# A nanobody against the helix and loop surface of CutA

The binder covers a helix and the adjoining loop on the bacterial divalent-cation tolerance protein CutA, and also reaches a second helical stretch. Structures and binding effects here are plausible estimates from computation, not measurements.

Target sequence: MAKKITIDTKTKYQLVLCTCPDEEIAINIAENIVAQRVAACVNVLPSVYSIYHWQDNVESAKETMILIKTTQEKYSALEKVISSLHPYEVPEVIALNIDNGLPEYLKWIGNSIN

Starting nanobody: DVQLQASGGGSVQAGGSLRLSCVASQNVSSLLSIGWYRQVPGSQRERVALIFDGKLEYAGSVEGRFTISRDNAKNSIYLQMNNLKPEDSAVYYCRAIDDDIYWGQGTQVTVSS

Co-folded model of the target and the binder:
Amino acid sequence: MAKKITIDTKTKYQLVLCTCPDEEIAINIAENIVAQRVAACVNVLPSVYSIYHWQDNVESAKETMILIKTTQEKYSALEKVISSLHPYEVPEVIALNIDNGLPEYLKWIGNSIN
Amino acid sequence: DVQLQASGGGSVQAGGSLRLSCVASQNVSSLLSIGWYRQVPGSQRERVALIFDGKLEYAGSVEGRFTISRDNAKNSIYLQMNNLKPEDSAVYYCRAIDDDIYWGQGTQVTVSS
Repeated sequence: MAKKITIDTKTKYQLVLCTCPDEEIAINIAENIVAQRVAACVNVLPSVYSIYHWQDNVESAKETMILIKTTQEKYSALEKVISSLHPYEVPEVIALNIDNGLPEYLKWIGNSIN
Repeated sequence: DVQLQASGGGSVQAGGSLRLSCVASQNVSSLLSIGWYRQVPGSQRERVALIFDGKLEYAGSVEGRFTISRDNAKNSIYLQMNNLKPEDSAVYYCRAIDDDIYWGQGTQVTVSS
């Protein structure tokens, strides 16, 4: 177990994108992942258009996107909460590494989900 | 390694009721989530009802008509489906999540006009 003096030198911060069918579902997921401490903060973007191929047609849907700030260590647990609450069998959940950020903000992300 | 066995499907006229059962191979209260999904041919499986962190959640299309419940002693969950409509016809699946995602075999529900 790491001692209380351990420096957070290997923390990899992540921005996770997840698309939800509507704002109610997005807020429910956002509240739960923050409450479970698998995410520090979630931004809810209430209007995005998803454009994709479906049955050989180009289709579109109005959806809600959430931007989740977390760490690589929490990603697997975060994904499981999203998978539990998301209505789609295969939801859009993708993680991007955060290469740089304001150091105090990144530290806040880590502290919020420890 | 969660095994799920769903049962209780069948045919019923609109306005009728059915009760689905799903038996898990381990304690259902230890799972992150467990619930019911349904699928009509040509579509993705959609969530119907869920138990997550002790809370019950329902799809809007079934709210007020369907009730999910659990019996921890029997490692089981149930879906009481009342006031069934033809659009509720689908194959119903039980799903559980812990360290991985597990699906049961489907049980067919057919609601005739």

Numbering is sequential along each chain and follows no antibody scheme. The nanobody's binding loops, CDR1 to CDR3, gather around target Lys80 to Leu85, while framework Arg45 and Trp103 meet target Glu89. Each mutant is compared with the baseline, the best design up to that point. All mutations are in the binder.

## The binding loops along the helix

Val28 to Ile with Glu57 to Ile seems to diminish predicted affinity. Val28 in CDR1 has no lasting target contact, while Glu57 in CDR2 hydrogen bonds to target Asn28. Isoleucine cannot make that bond, but the mutant has no reliable pose and the cause remains open.

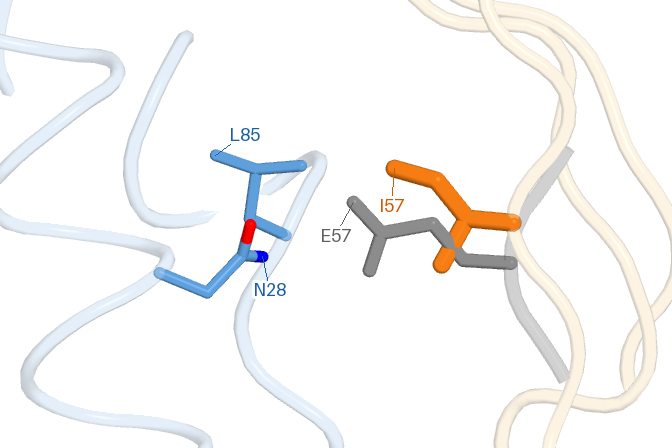
Glu57 to Ile near target Asn28 and Leu85, with the old side chain gray, the new one orange and target residues blue. Each close-up shows one of several predicted models, with close polar atoms joined by dashes; the text counts only contacts that most of the models share.

If we introduce Asp98 to Tyr and Ile101 to Leu, the predicted result is looser binding. These CDR3 residues only graze target Lys80 and Ser83, respectively. Such light contacts do not explain why the mutant lacks a dependable placement.

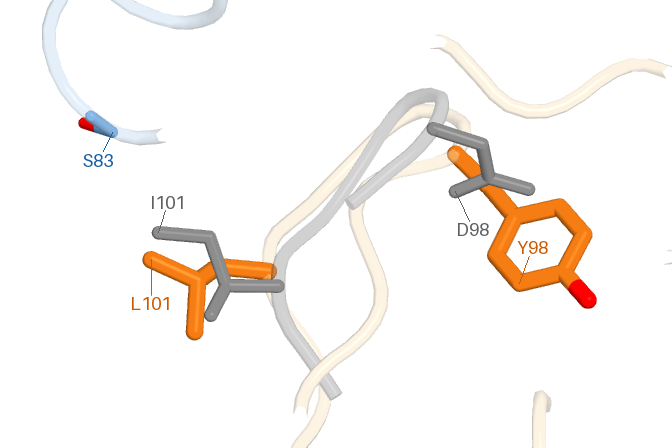
Ile101 to Leu and Asp98 to Tyr, with target Ser83.

Under Ile97 to Met and Asp99 to Glu, the modelled interface becomes weaker. In CDR3, Ile97 rests against target Lys80, Ser83 and Ser84, and Asp99 brushes Lys80. The mutant's position is uncertain, perhaps because flexible methionine fits the helix less well than branched isoleucine.

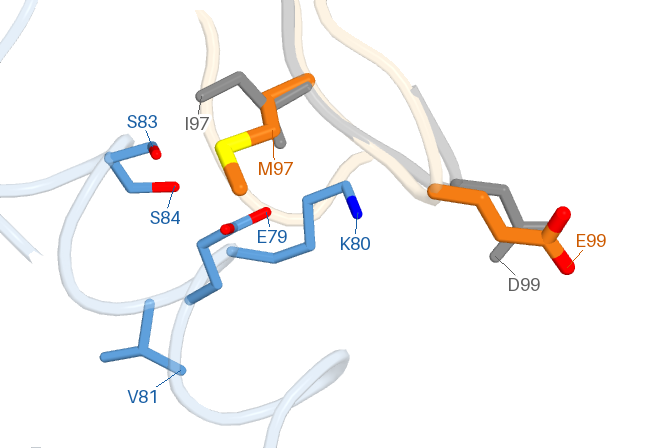
Ile97 to Met and Asp99 to Glu, overlaid on the baseline pose near target Lys80, Ser83 and Ser84.

Ser33 to Lys with Leu50 to Asp lowers predicted affinity. Ser33 in CDR1 hydrogen bonds to target Ser84, and Leu50 in CDR2 lies against target Leu85. No trustworthy pose emerges. Lysine may crowd a site suited to serine, and aspartate puts a charge beside a hydrophobic side chain.

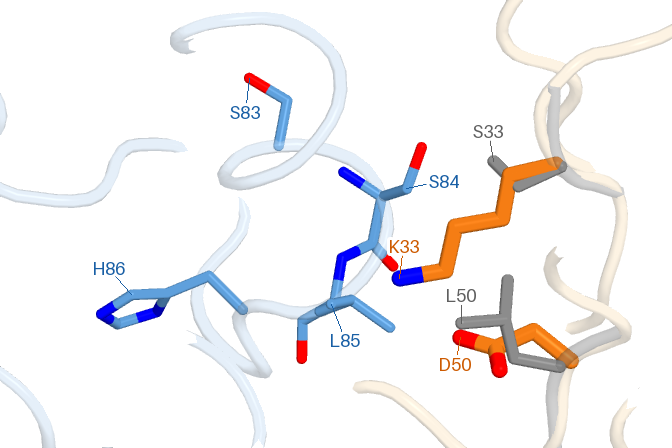
Ser33 to Lys and Leu50 to Asp, overlaid on the baseline pose near target Ser84 and Leu85.

Leu32 to Phe with Ile101 to Tyr seems to enhance predicted affinity. Phe32 in CDR1 keeps leucine's packing against target Lys80 and Val81, with a broader hydrophobic face. Where Ile101 only grazed target Ser83, tyrosine packs against it and hydrogen bonds to both Ser83 and Glu79. Either ring may contribute.

Elsewhere, binder Gln44 gains contacts with target Tyr88 and the Glu89 backbone, and Leu50 reaches target Ser84. Binder Phe52 loses target Asn32, and Arg95 loses its bond to the target Ser84 backbone. Both mutations enter the baseline.

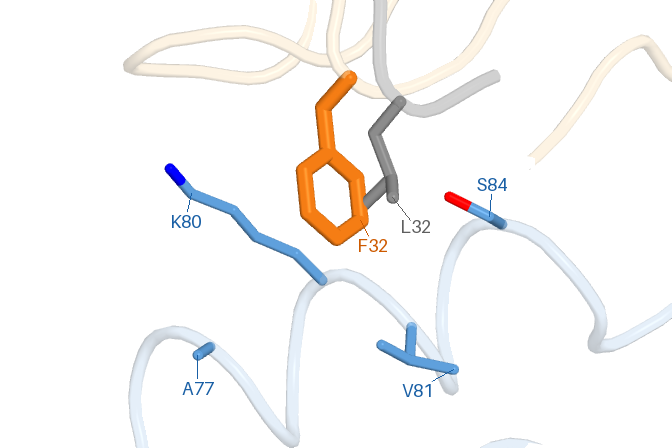
Leu32 to Phe, with target Ala77, Lys80, Val81 and Ser84.

## Polar and aromatic contacts around target Lys80 to Ser84

If we introduce Arg95 to His and Tyr101 to Ile, we see much looser binding in the prediction, with no settled pose. Arg95 in CDR3 hydrogen bonds to the target Ser83 backbone, which the shorter histidine may not reach. Isoleucine also lacks the hydroxyl that lets Tyr101 hydrogen bond to the helix.

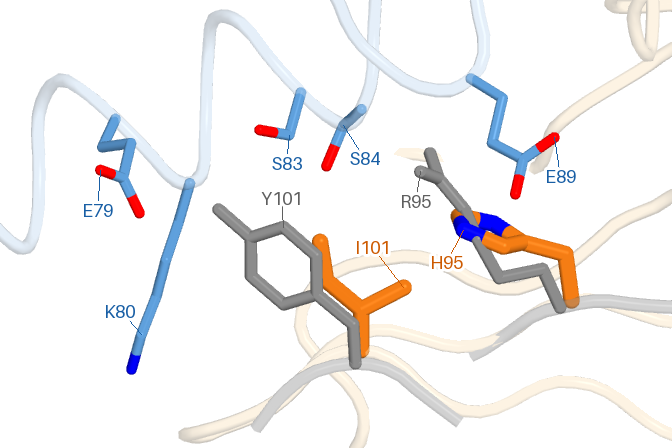
Tyr101 to Ile and Arg95 to His, overlaid on the baseline pose near target Glu79 and Ser83.

Under Phe32 to Val and Asp53 to Arg, the computed interface becomes far weaker. Valine offers less surface than Phe32 for covering target Lys80 and Val81. In CDR2, Asp53 hydrogen bonds to target Gln36, and arginine changes both length and charge. Either could account for the unresolved pose.

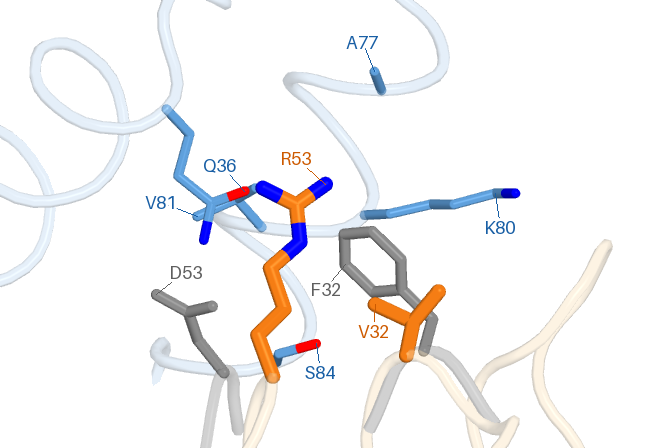
Phe32 to Val and Asp53 to Arg, overlaid on the baseline pose near target Gln36, Lys80 and Val81.

Phe32 to Ser with Phe52 to Ala sharply lowers predicted affinity. Phe52 in CDR2 covers target Val81, Ser84 and Leu85, next to the patch under Phe32. Removing both rings probably strips away much of the hydrophobic contact, and the binder has no convincing placement.

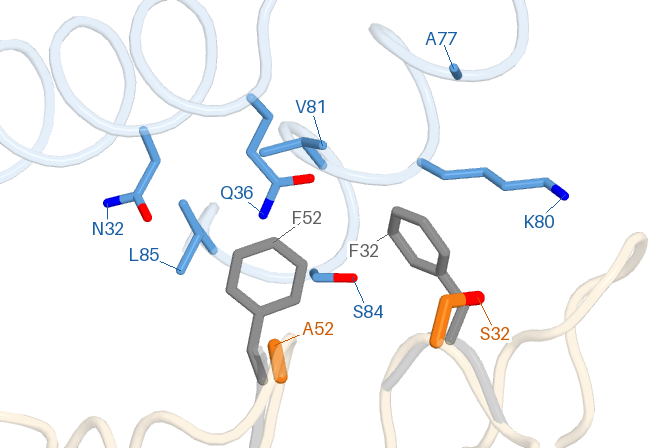
Phe52 to Ala and Phe32 to Ser, overlaid on the baseline pose near target Lys80, Val81 and Leu85.

Ile97 to Arg with Asp99 to Glu seems to diminish predicted affinity greatly, leaving the pose uncertain. Arginine replaces compact packing on the helix with a long, positive side chain that could repel target Lys80. Glu99, at a position that only brushes Lys80, also accompanied Met97, so its role cannot be separated.

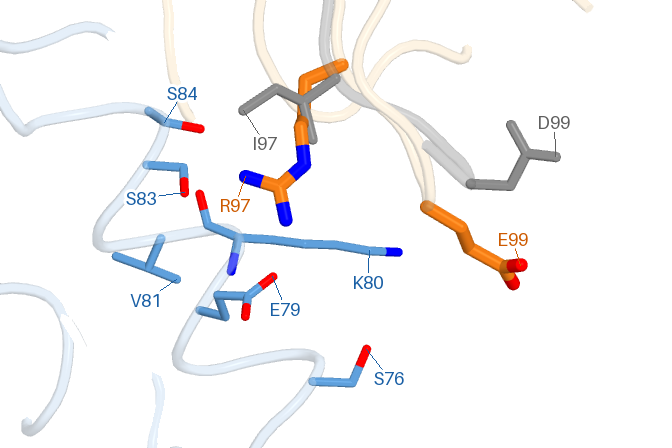
Ile97 to Arg and Asp99 to Glu, overlaid on the baseline pose near target Glu79, Lys80 and Ser83.

If we introduce Glu57 to Asn and Ile97 to Tyr, predicted binding is much looser. Glu57 now touches target Leu85 as well as bonding to Asn28, and asparagine is shorter and neutral. Tyrosine may be too bulky for Ile97's seat on the helix, though no reliable pose is available to check this.

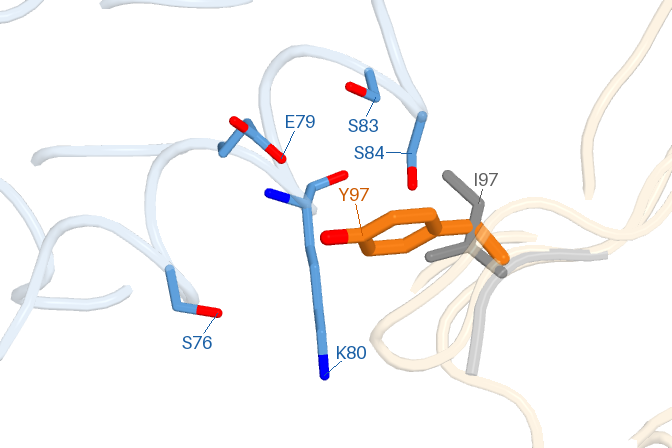
Ile97 to Tyr, overlaid on the baseline pose near target Lys80, Ser83 and Ser84.

Under Phe32 to Gln and Glu57 to Met, the modelled interface becomes weaker. Gln32 only skims target Lys80 and Val81, suggesting that a polar amide is a poor substitute for the ring. Met57 still packs against target Leu85 but makes no bond to Asn28, and binder Leu50 loses its contact with Leu85.

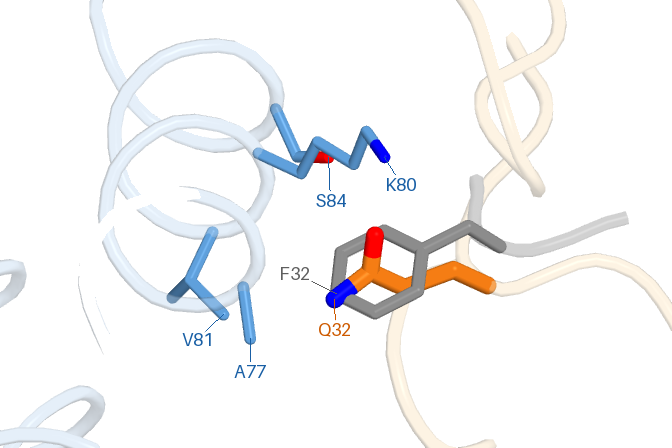
Phe32 to Gln, with target Ala77, Lys80, Val81 and Ser84.

Asp98 to Ser with Tyr101 to Ile lowers predicted affinity steeply, and the pose is again unresolved. Asp98 now bonds to target Lys80 through its own backbone, which serine could in principle still do. Losing the tyrosine's bonds to target Glu79 and Ser83 is the likelier cause, although the loss of negative charge may matter too.

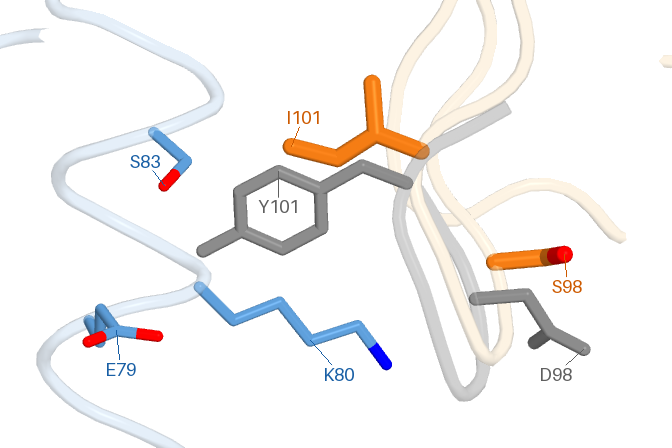
Tyr101 to Ile and Asp98 to Ser, with target Glu79, Lys80 and Ser83.

## The end of the helix and its flanks

Val28 to Ile with Leu50 to Val seems to enhance predicted affinity greatly. Like valine before it, Ile28 makes no persistent target contact. Leu50 packs against target Ser84 and Leu85, whereas Val50 only grazes Ser84. Framework Tyr37 gains a hydrogen bond to the target Ser83 backbone, and Ile97 loses Ser84.

The smaller side chain may let the helix settle against the framework, but the contacts do not fully explain so large a change. Both mutations are carried forward.

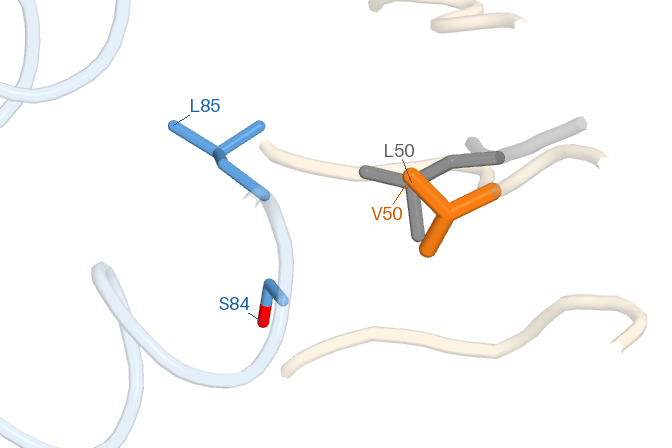
Leu50 to Val, with target Ser84 and Leu85.

If we introduce Glu57 to Asn and Asp99 to Asn, the prediction is tighter binding. Asn57 keeps the packing against target Leu85 and gives up the bond to Asn28, while Asn99 brushes target Lys80 as aspartate did. No new contact explains the gain, though shedding negative charge may suit a surface bearing Glu79 and Glu89. The result also points toward Tyr97 as the liability in the earlier Asn57 mutant. Both asparagines join the baseline.

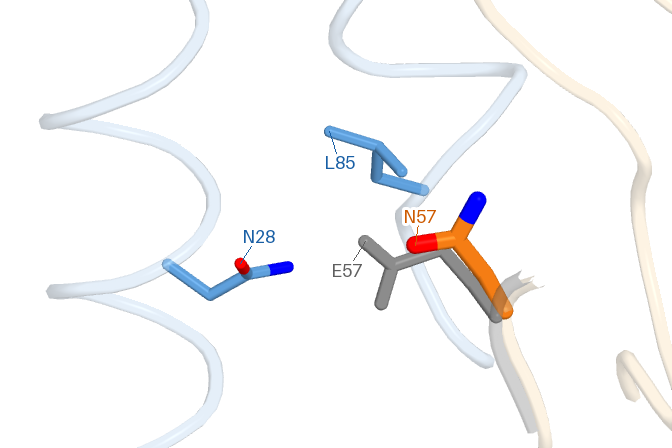
Glu57 to Asn, with target Asn28 and Leu85.

Under Phe32 to Leu and Phe52 to Tyr, the computed interface becomes weaker. Leu32 still packs against target Lys80 and Val81. Tyr52 retains target Val81, Ser84 and Leu85, but touches Asn32 where Phe52 now touches Gln36. Binder Ser33 and Tyr101 gain packing on target Ser84 and Lys80, respectively, while Asp53 and Asp98 lose their hydrogen bonds to Gln36 and Lys80. The smaller leucine or the added hydroxyl may shift the loops.

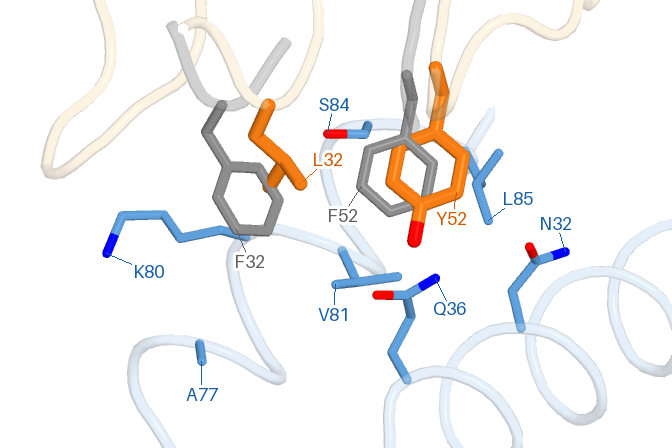
Phe52 to Tyr and Phe32 to Leu, with target Asn32, Gln36, Lys80, Val81 and Leu85.

Arg95 to Asn with Ile97 to Leu markedly lowers predicted affinity and leaves no dependable pose. Asparagine may be too short for arginine's bond to the target Ser83 backbone. Leucine is as hydrophobic as isoleucine, but its different branching could disturb the fit against target Lys80 and Ser83.

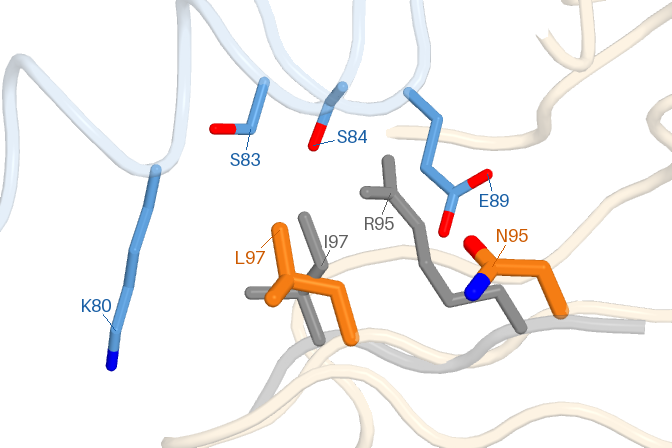
Ile97 to Leu and Arg95 to Asn, overlaid on the baseline pose near target Lys80 and Ser83.

## The whole interface

The best design carries Val28 to Ile, Leu32 to Phe, Leu50 to Val, Glu57 to Asn, Asp99 to Asn and Ile101 to Tyr. It is predicted to bind far better than the starting nanobody, with a confidently modelled interface.

Final sequence: DVQLQASGGGSVQAGGSLRLSCVASQNISSLFSIGWYRQVPGSQRERVAVIFDGKLNYAGSVEGRFTISRDNAKNSIYLQMNNLKPEDSAVYYCRAIDNDYYWGQGTQVTVSS

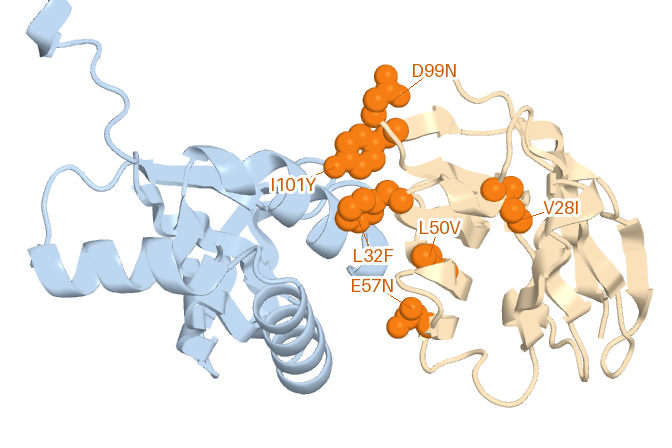
The final complex, with the target pale blue, the binder pale orange and side chains that differ from the start as orange spheres.

Because the mutations come in pairs, preferences at single positions are inferences. The predictions favor hydrophobic cover over target Lys80, Val81 and Leu85, supplied by phenylalanines at binder positions 32 and 52 and a compact isoleucine at 97. They also favor hydrogen bonds along the helix: binder Tyr101 to Glu79 and Ser83, Arg95 and Tyr37 to the Ser83 backbone, and Ser33 to Ser84. Binder Asp53 and the Asp98 backbone add bonds to target Gln36 and Lys80.

The target loop from Pro87 to Val90 is held by framework Gln44, Arg45, Arg47 and Trp103, including a salt bridge from Arg45 to Glu89. These binder residues are never varied.

At the margins, the predictions favor a small hydrophobic residue at binder position 50 and neutral amides at 57 and 99. They disfavor small or polar residues at 32, added charge at 33 and 50, shorter side chains at 95, aliphatic ones at 101, and every tested replacement of Ile97.